The target is a Neisseria transposase of the IS116/IS110/IS902 family, possibly a single domain of it: MTKYGNRRIRGSLFMAALVAFKNNYFPAFTNRLKKAKKPKMLIIGALMRKILVVAFNLYKTETDFDKTRYQTA

The starting binder is an antibody Fv: VH: EVQLVQSGAEVKKPGESLKISCKGSGYFFFVSTIAWVRQMPGKGLEWMGMIIPVFDAGRYSPSFQGQVTISADKSITTAYLQWSSLKASDTAMYYCARWEGIGDPYINYWGQGTLVTVSS VL: DIVMTQTPLSSPVTLGQPASISCRSSQSLLDSKGDNKLSWLQQRPGQPPRLLIYKASTRYSGVPDRFSGSGAGTDFTLKISRVEAEDVGVYYCMQELQGPRTFGGGTKVEIK

The two are predicted to dock like this:
Amino acid sequence: MTKYGNRRIRGSLFMAALVAFKNNYFPAFTNRLKKAKKPKMLIIGALMRKILVVAFNLYKTETDFDKTRYQTA
Amino acid sequence: EVQLVQSGAEVKKPGESLKISCKGSGYFFFVSTIAWVRQMPGKGLEWMGMIIPVFDAGRYSPSFQGQVTISADKSITTAYLQWSSLKASDTAMYYCARWEGIGDPYINYWGQGTLVTVSS
Amino acid sequence: DIVMTQTPLSSPVTLGQPASISCRSSQSLLDSKGDNKLSWLQQRPGQPPRLLIYKASTRYSGVPDRFSGSGAGTDFTLKISRVEAEDVGVYYCMQELQGPRTFGGGTKVEIK
């Protein structure tokens, strides 16, 4: 919700995006951006958003999402 | 290849704390759902709860809410199940399990289990 | 929570003969996409559970075709067409429609 509440999640997403880039966990997505000659840090930012969408969809299928927005357990 | 390797068997006394682990490899840990399942001696399977590591956020079955803590350390791709004060009734086999990260969410990988024995 | 009821509790079977296990849920497991969110697990003696069937009838990779799942809504069946010695163990149904996921009580398959 707030910028301060998202700081830890943003850091976690950044770490996740670096790992996904290094290990090519999103090959079609990443290769498209490389073909378009995007700088590495723009690709990392795009991966952060992709990972957030994937993680949100996983979380929603396990629970009623109306109560939570990426809160720590 | 996907692997989930759990920490070794534990023998504890009531009132002691315990943290058992489930180390994953061969998949994108950050967006996997990691769940813990209890099997009491001679009994069936019970869903305890789950975590999505990138959110560092867990959900618990009502029976286990407040009884255990589920957490993850993303730097070593490890999920944890933790008790602050064990009871004899916590004696059970504990499994970790995960979904394939992308696609339809169904549980398809299980750890080998960690036997926890709590006795006086 | 969705309650899952399995029958029978025990299924002693002669080698090479079929086995059939039933699972009933307290509410429909059909999701908005038309998938029945029911999985079958096998737990061999001394081993962790493993996935056999998901979406009620889809065999997981590497599962022999003697295992088949059927059913919809609230009533589901797992069949083993010819029981082999390696099929001894406990079988669980599990609903994957909503959290918390819940399991049937288990059915022990054994050779008589």

All structures and binding changes described here are computational predictions rather than experimental observations. Numbering is sequential along each chain, and binder residues are marked heavy or light.

The site is mostly helical. In CDR-H1, heavy F28 and F30 cover a hydrophobic patch around target A16 and V19, while heavy V31 meets target V54. CDR-H2 lies against target S12, L13 and the helical stretch from L52 to Y59. CDR-H3 reaches target F26 and E62, and E62 also forms a salt bridge with light R101 in CDR-L3. Each variant is built on and compared with the template, the best design up to that point.

Heavy F28I+I52F with light G99L alters three loops. In the template, heavy F28 nestles among target A16, V19, A20, Y25, F26 and I51, heavy I52 rests on target L58 and Y59, and light G99 grazes target E62. The modelled interface deteriorates sharply, and no reliable pose emerges. Loss of the aromatic ring or crowding by the larger residues could be responsible.

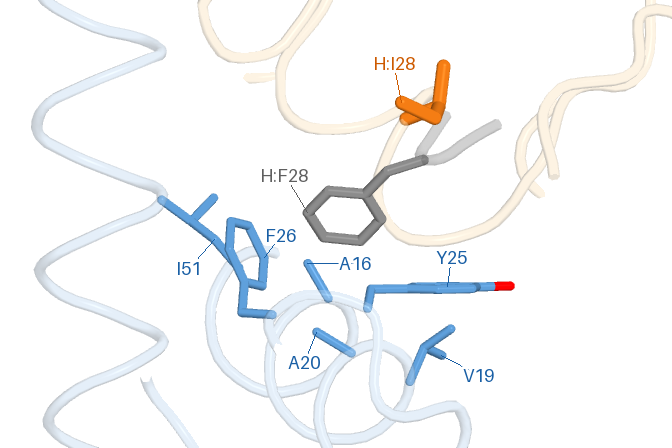
Heavy F28I, with the old side chain in gray, the new one in orange, and target A16, V19, A20, Y25, F26 and I51 in blue. These views use one predicted model apiece and draw its polar contacts as dashes; only those that persist from model to model count as bonds in the text.

Heavy I102R replaces a CDR-H3 isoleucine that leans on target F26. The modelled interface improves, and this variant becomes the template. Arginine keeps that contact, lies against target Y25 and hydrogen-bonds to its backbone. Its long stem and polar tip probably suit this aromatic loop.

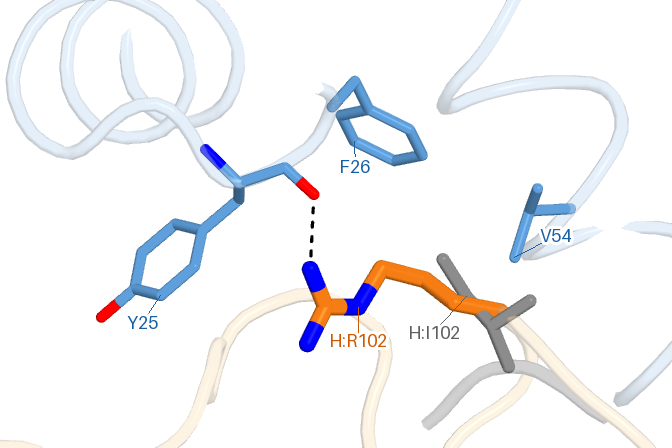
Heavy I102R beside target Y25, F26 and V54.

Heavy F55R+R102G removes that arginine and changes a CDR-H2 phenylalanine touching target I9, L52, A55, F56 and Y59. A large deterioration of the modelled interface follows, with no dependable placement of the binder. A charge on this hydrophobic surface is plausibly costly, and glycine offers the aromatic loop no side chain.

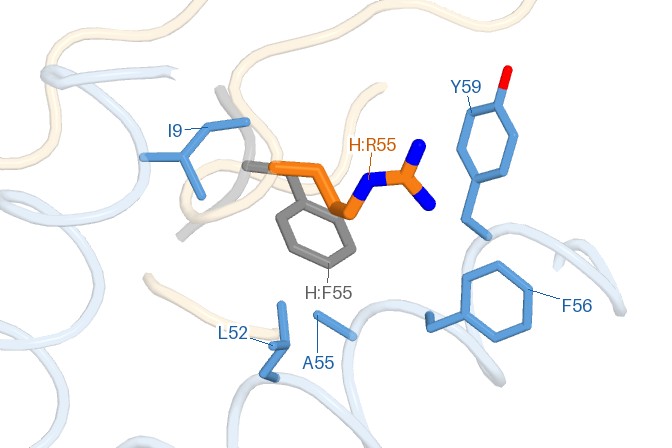
Heavy F55R with target I9, L52, A55, F56 and Y59.

Heavy F55M+R59V+R102M changes the same two positions along with heavy R59 in CDR-H2, which hydrogen-bonds to target Y59. The modelled interface holds about level, and the template stays. In a shifted pose, heavy M55 contacts target A55 and Y59, heavy V59 meets target Y59, E62 and T63, and heavy M102 touches target F26. Nonpolar packing may offset the lost hydrogen bonds.

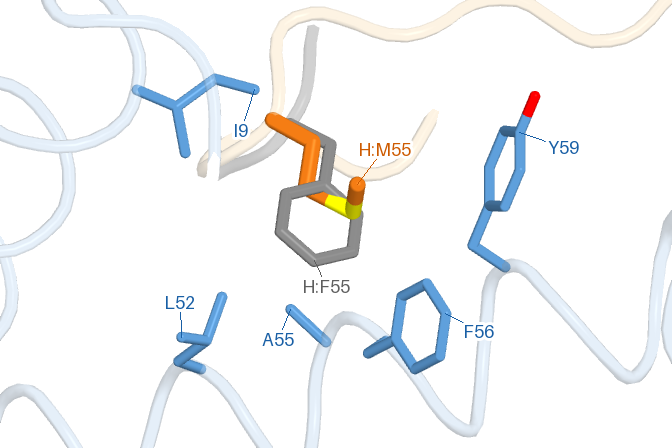
Heavy F55M with target I9, L52, A55, F56 and Y59.

Heavy F28W+G101M enlarges both the ring in the hydrophobic patch and a CDR-H3 glycine that skims target V54 and L58. Here the modelled interface deteriorates. Heavy M101 settles against both residues, but the pose moves and heavy W28 retains only a glancing contact with target Y25. Heavy F30, V31 and I52 also lose contacts. Either larger residue could be displacing the binder.

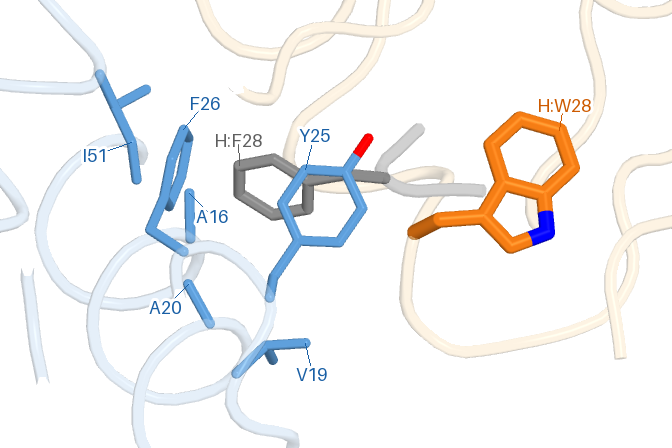
Heavy F28W with target A16, V19, A20, Y25, F26 and I51.

Heavy M50G with light R101Q removes a CDR-H2 packing contact and a salt bridge, both to target E62. The modelled interface is comparable overall, and neither mutation is kept. Heavy G50 makes no lasting contact, and light Q101 only brushes target T61 and E62. However, target E62 gains a hydrogen bond from heavy T33 and a salt bridge from heavy R59, which likely compensate.

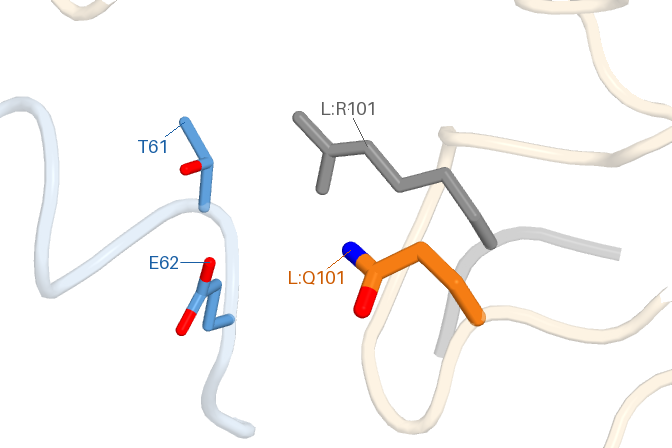
Light R101Q near target T61 and E62.

Heavy F28R+R59Y replaces the phenylalanine in the hydrophobic patch and the arginine bonded to target Y59. The modelled interface deteriorates severely, leaving the pose uncertain. Placing a charge among alanine, valine and isoleucine side chains is the likelier cause, although the tyrosine may contribute.

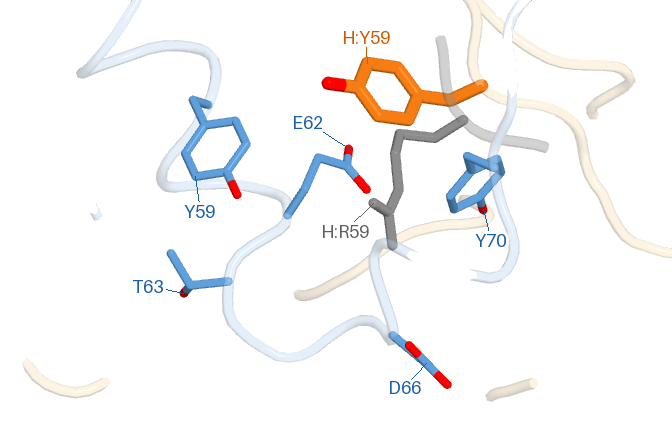
Heavy R59Y with target Y59, E62, T63, D66 and Y70.

Heavy F55L+G58I changes the ring touching target I9, L52, A55, F56 and Y59, plus a CDR-H2 glycine with no persistent target contact. The modelled interface improves, and both mutations enter the template. Heavy L55 touches only target A55, and heavy I58 has no regular partner, but heavy V54 now reaches target I51 and heavy A57 meets target Y59. The loop may seat better as a whole, though neither mutation can be credited alone.

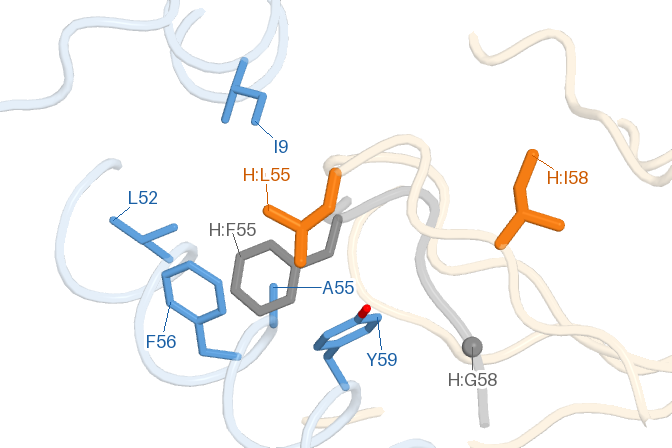
Heavy F55L+G58I with target I9, L52, A55, F56 and Y59.

Heavy G101R puts a long, charged side chain where glycine lightly touches target V54 and L58. The modelled interface probably deteriorates. The new arginine merely grazes target Y25, while neighbouring heavy R102 loses its hold on target Y25 and F26. As with the methionine variant, bulk here may disturb nearby contacts.

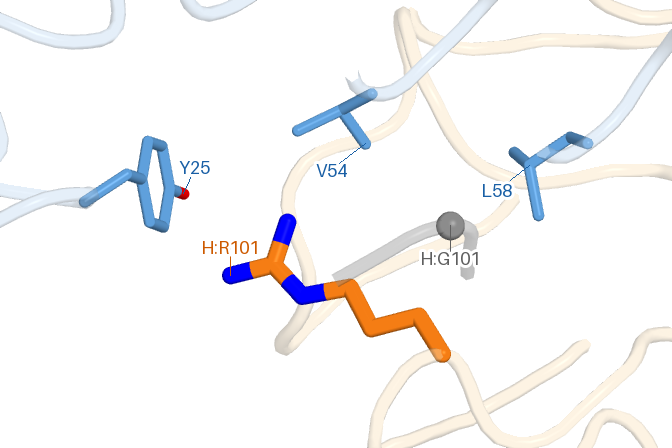
Heavy G101R near target Y25, V54 and L58.

In heavy F30I+P53H+L55W, the original phenylalanine covers target M15, A16 and V19, the proline skims target S12, and the leucine meets target A55. The modelled interface deteriorates greatly, and the binder cannot be placed reliably. Reduced CDR-H1 packing and a crowded or reshaped CDR-H2 are both possible causes.

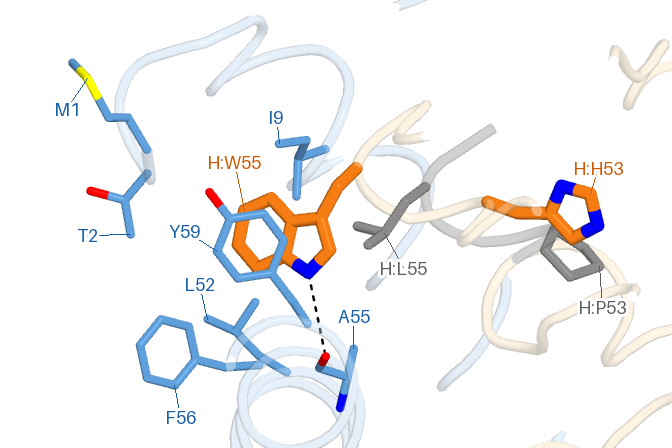
Heavy P53H+L55W with target residues including I9, L52, A55, F56 and Y59.

Heavy R102M exchanges the arginine that lies on target Y25 and F26 and bonds to the Y25 backbone. The modelled interface is essentially unchanged, so arginine stays. Methionine preserves the packing on both residues without the hydrogen bond, suggesting that reaching target Y25 matters more than bonding to it.

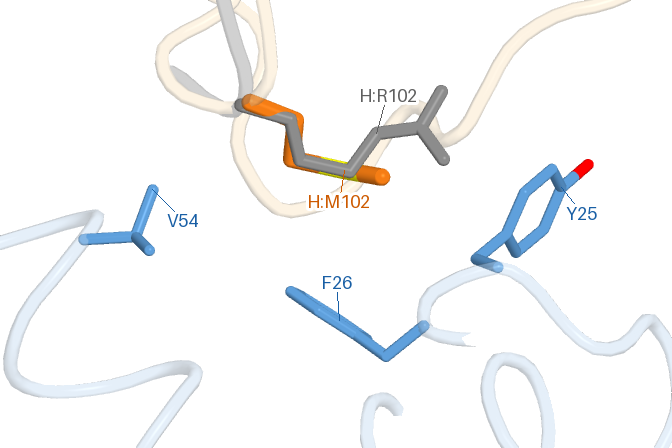
Heavy R102M beside target Y25, F26 and V54.

Light D31N+L97H+G99L alters CDR-L1 and CDR-L3. Light D31 has no stable target contact, light L97 brushes target T61, and light G99 shares a backbone hydrogen bond with that threonine. The modelled interface improves greatly, and all three mutations join the template. Light H97 hydrogen-bonds to target K67, while light L99 rests on target T63 and bonds through its backbone to target D64. Light N31 remains unengaged.

CDR-H3 contacts also change: heavy E100 meets target L58, the heavy G101 backbone bonds to target E62, and heavy R102 bonds to the target T61 backbone. This network plausibly outweighs contacts lost by heavy M50 and V54. Since light G99L is accommodated here, the earlier deterioration involving it more likely reflects heavy F28I+I52F, although the templates differ.

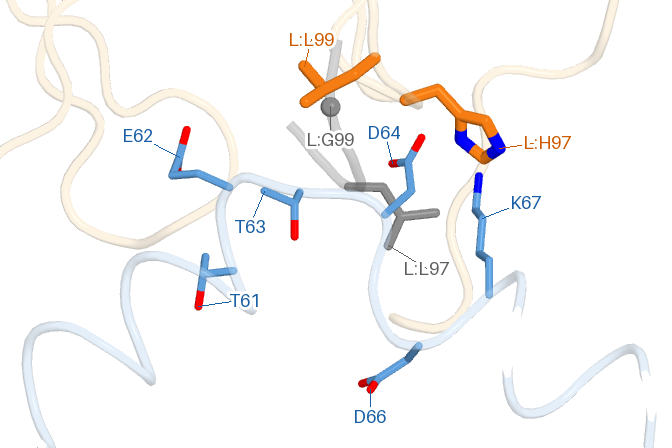
Light L97H+G99L with target T61, E62, T63, D64, D66 and K67.

Heavy F28Y+R59E adds a hydroxyl to the ring in the hydrophobic patch and reverses the charge of a residue now resting on target T63. The result is a steep deterioration of the modelled interface, without a trustworthy pose. The hydroxyl may fit the patch poorly, or target E62 and D64 may repel the glutamate.

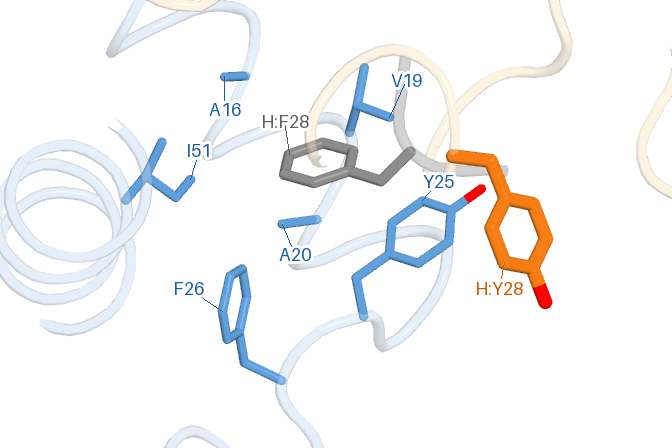
Heavy F28Y, laid onto the template's pose, with target A16, V19, A20, Y25, F26 and I51.

Heavy V31F+M50Y+E100W introduces aromatic rings where valine contacts target V54 and A55, methionine contacts target T63, and glutamate contacts target L58. The modelled interface deteriorates markedly, and its geometry is unresolved. These already packed positions may lack room for so much added volume.

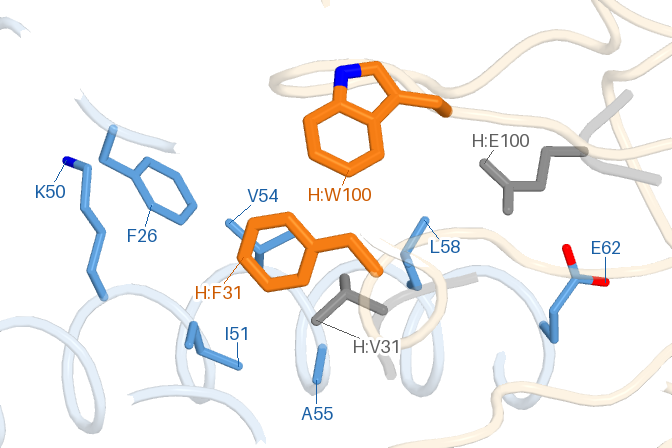
Heavy V31F+E100W with target residues including F26, V54, A55, L58 and E62.

Light Y60F+H97L changes a CDR-L2 tyrosine with no sustained target contact and reverts the histidine bonded to target K67. With this pair, the modelled interface deteriorates. Light L97 only skims target D64, and heavy R102 loses hydrogen bonds to target T61 and E62. The histidine probably supports the surrounding network, although its effect is not isolated.

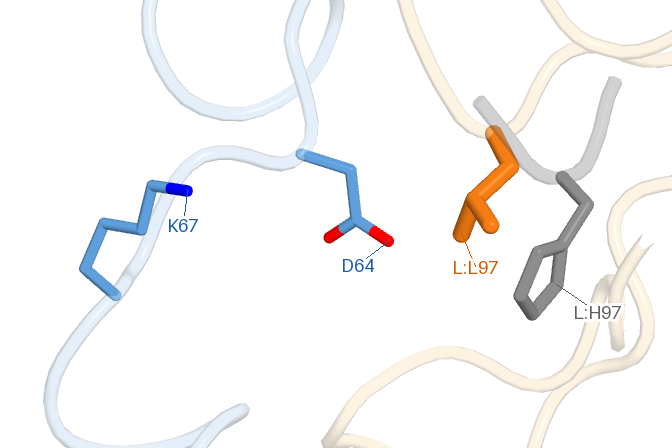
Light H97L near target D64 and K67.

Heavy R102Q replaces an arginine that now lies against target T61 and E62, bonds to the backbone of target T61 and T63, and forms a salt bridge with target D64. The modelled interface fares about equally, and the template is retained. Glutamine keeps the packing and a bond from its own backbone to target E62, suggesting that the charge is dispensable.

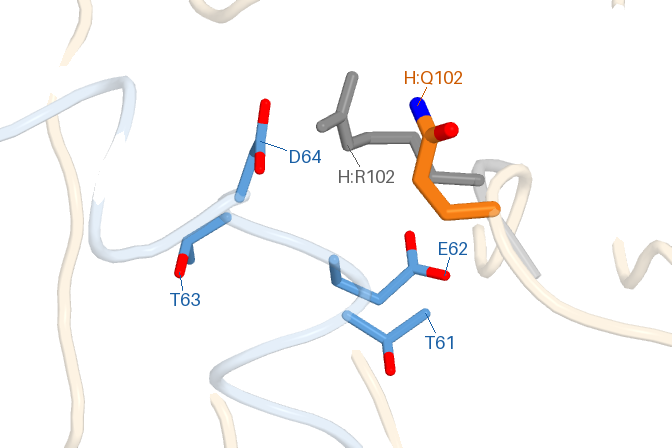
Heavy R102Q with target T61, E62, T63 and D64.

Light L99N substitutes a similarly sized polar residue for the leucine that rests on target T63 and bonds through its backbone to target D64. The modelled interface deteriorates sharply. Asparagine bonds to target E62 instead, the pose shifts, and heavy V31, E100 and G101 lose their contacts with target A55, L58 and E62, respectively. Leucine's nonpolar packing appears to help hold both chains in position.

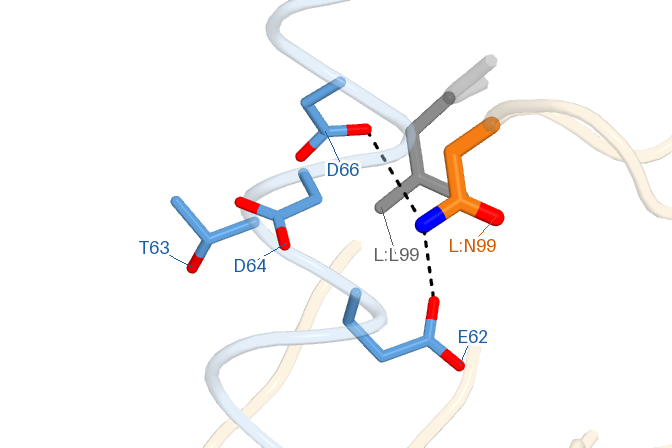
Light L99N with target E62, T63, D64 and D66.

The best design overall carries heavy F55L+G58I+I102R and light D31N+L97H+G99L. Its modelled interface is greatly improved over the start and is predicted with confidence.

Its sequence is: VH: EVQLVQSGAEVKKPGESLKISCKGSGYFFFVSTIAWVRQMPGKGLEWMGMIIPVLDAIRYSPSFQGQVTISADKSITTAYLQWSSLKASDTAMYYCARWEGRGDPYINYWGQGTLVTVSS VL: DIVMTQTPLSSPVTLGQPASISCRSSQSLLNSKGDNKLSWLQQRPGQPPRLLIYKASTRYSGVPDRFSGSGAGTDFTLKISRVEAEDVGVYYCMQEHQLPRTFGGGTKVEIK

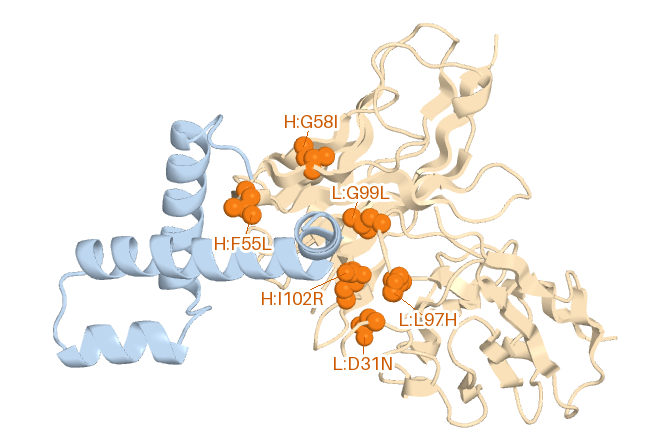
The whole final complex, with the target in pale blue, the binder in pale orange and side chains that differ from the start as orange spheres.

Against this target, the predictions favor closely fitted hydrophobic packing beside a polar network. Phenylalanines at heavy 28 and 30 cover the patch around target A16 and V19, and every variant replacing heavy F28 deteriorates, though always with other mutations present. Moderate aliphatic residues at heavy 31, 52, 54 and 55 suit the neighbouring helices, with heavy L55 favored in the company of heavy I58. Along target T61 to K67, the preference is for leucine at light 99, a hydrogen-bonding histidine at light 97 and probably glycine at heavy 101. Heavy 102 accepts a long, flexible side chain, charged or not. The predictions argue against a polar replacement for light L99 and, less separably, against charge at heavy 28 or 55, an acid at heavy 59, and larger rings where packing is already close.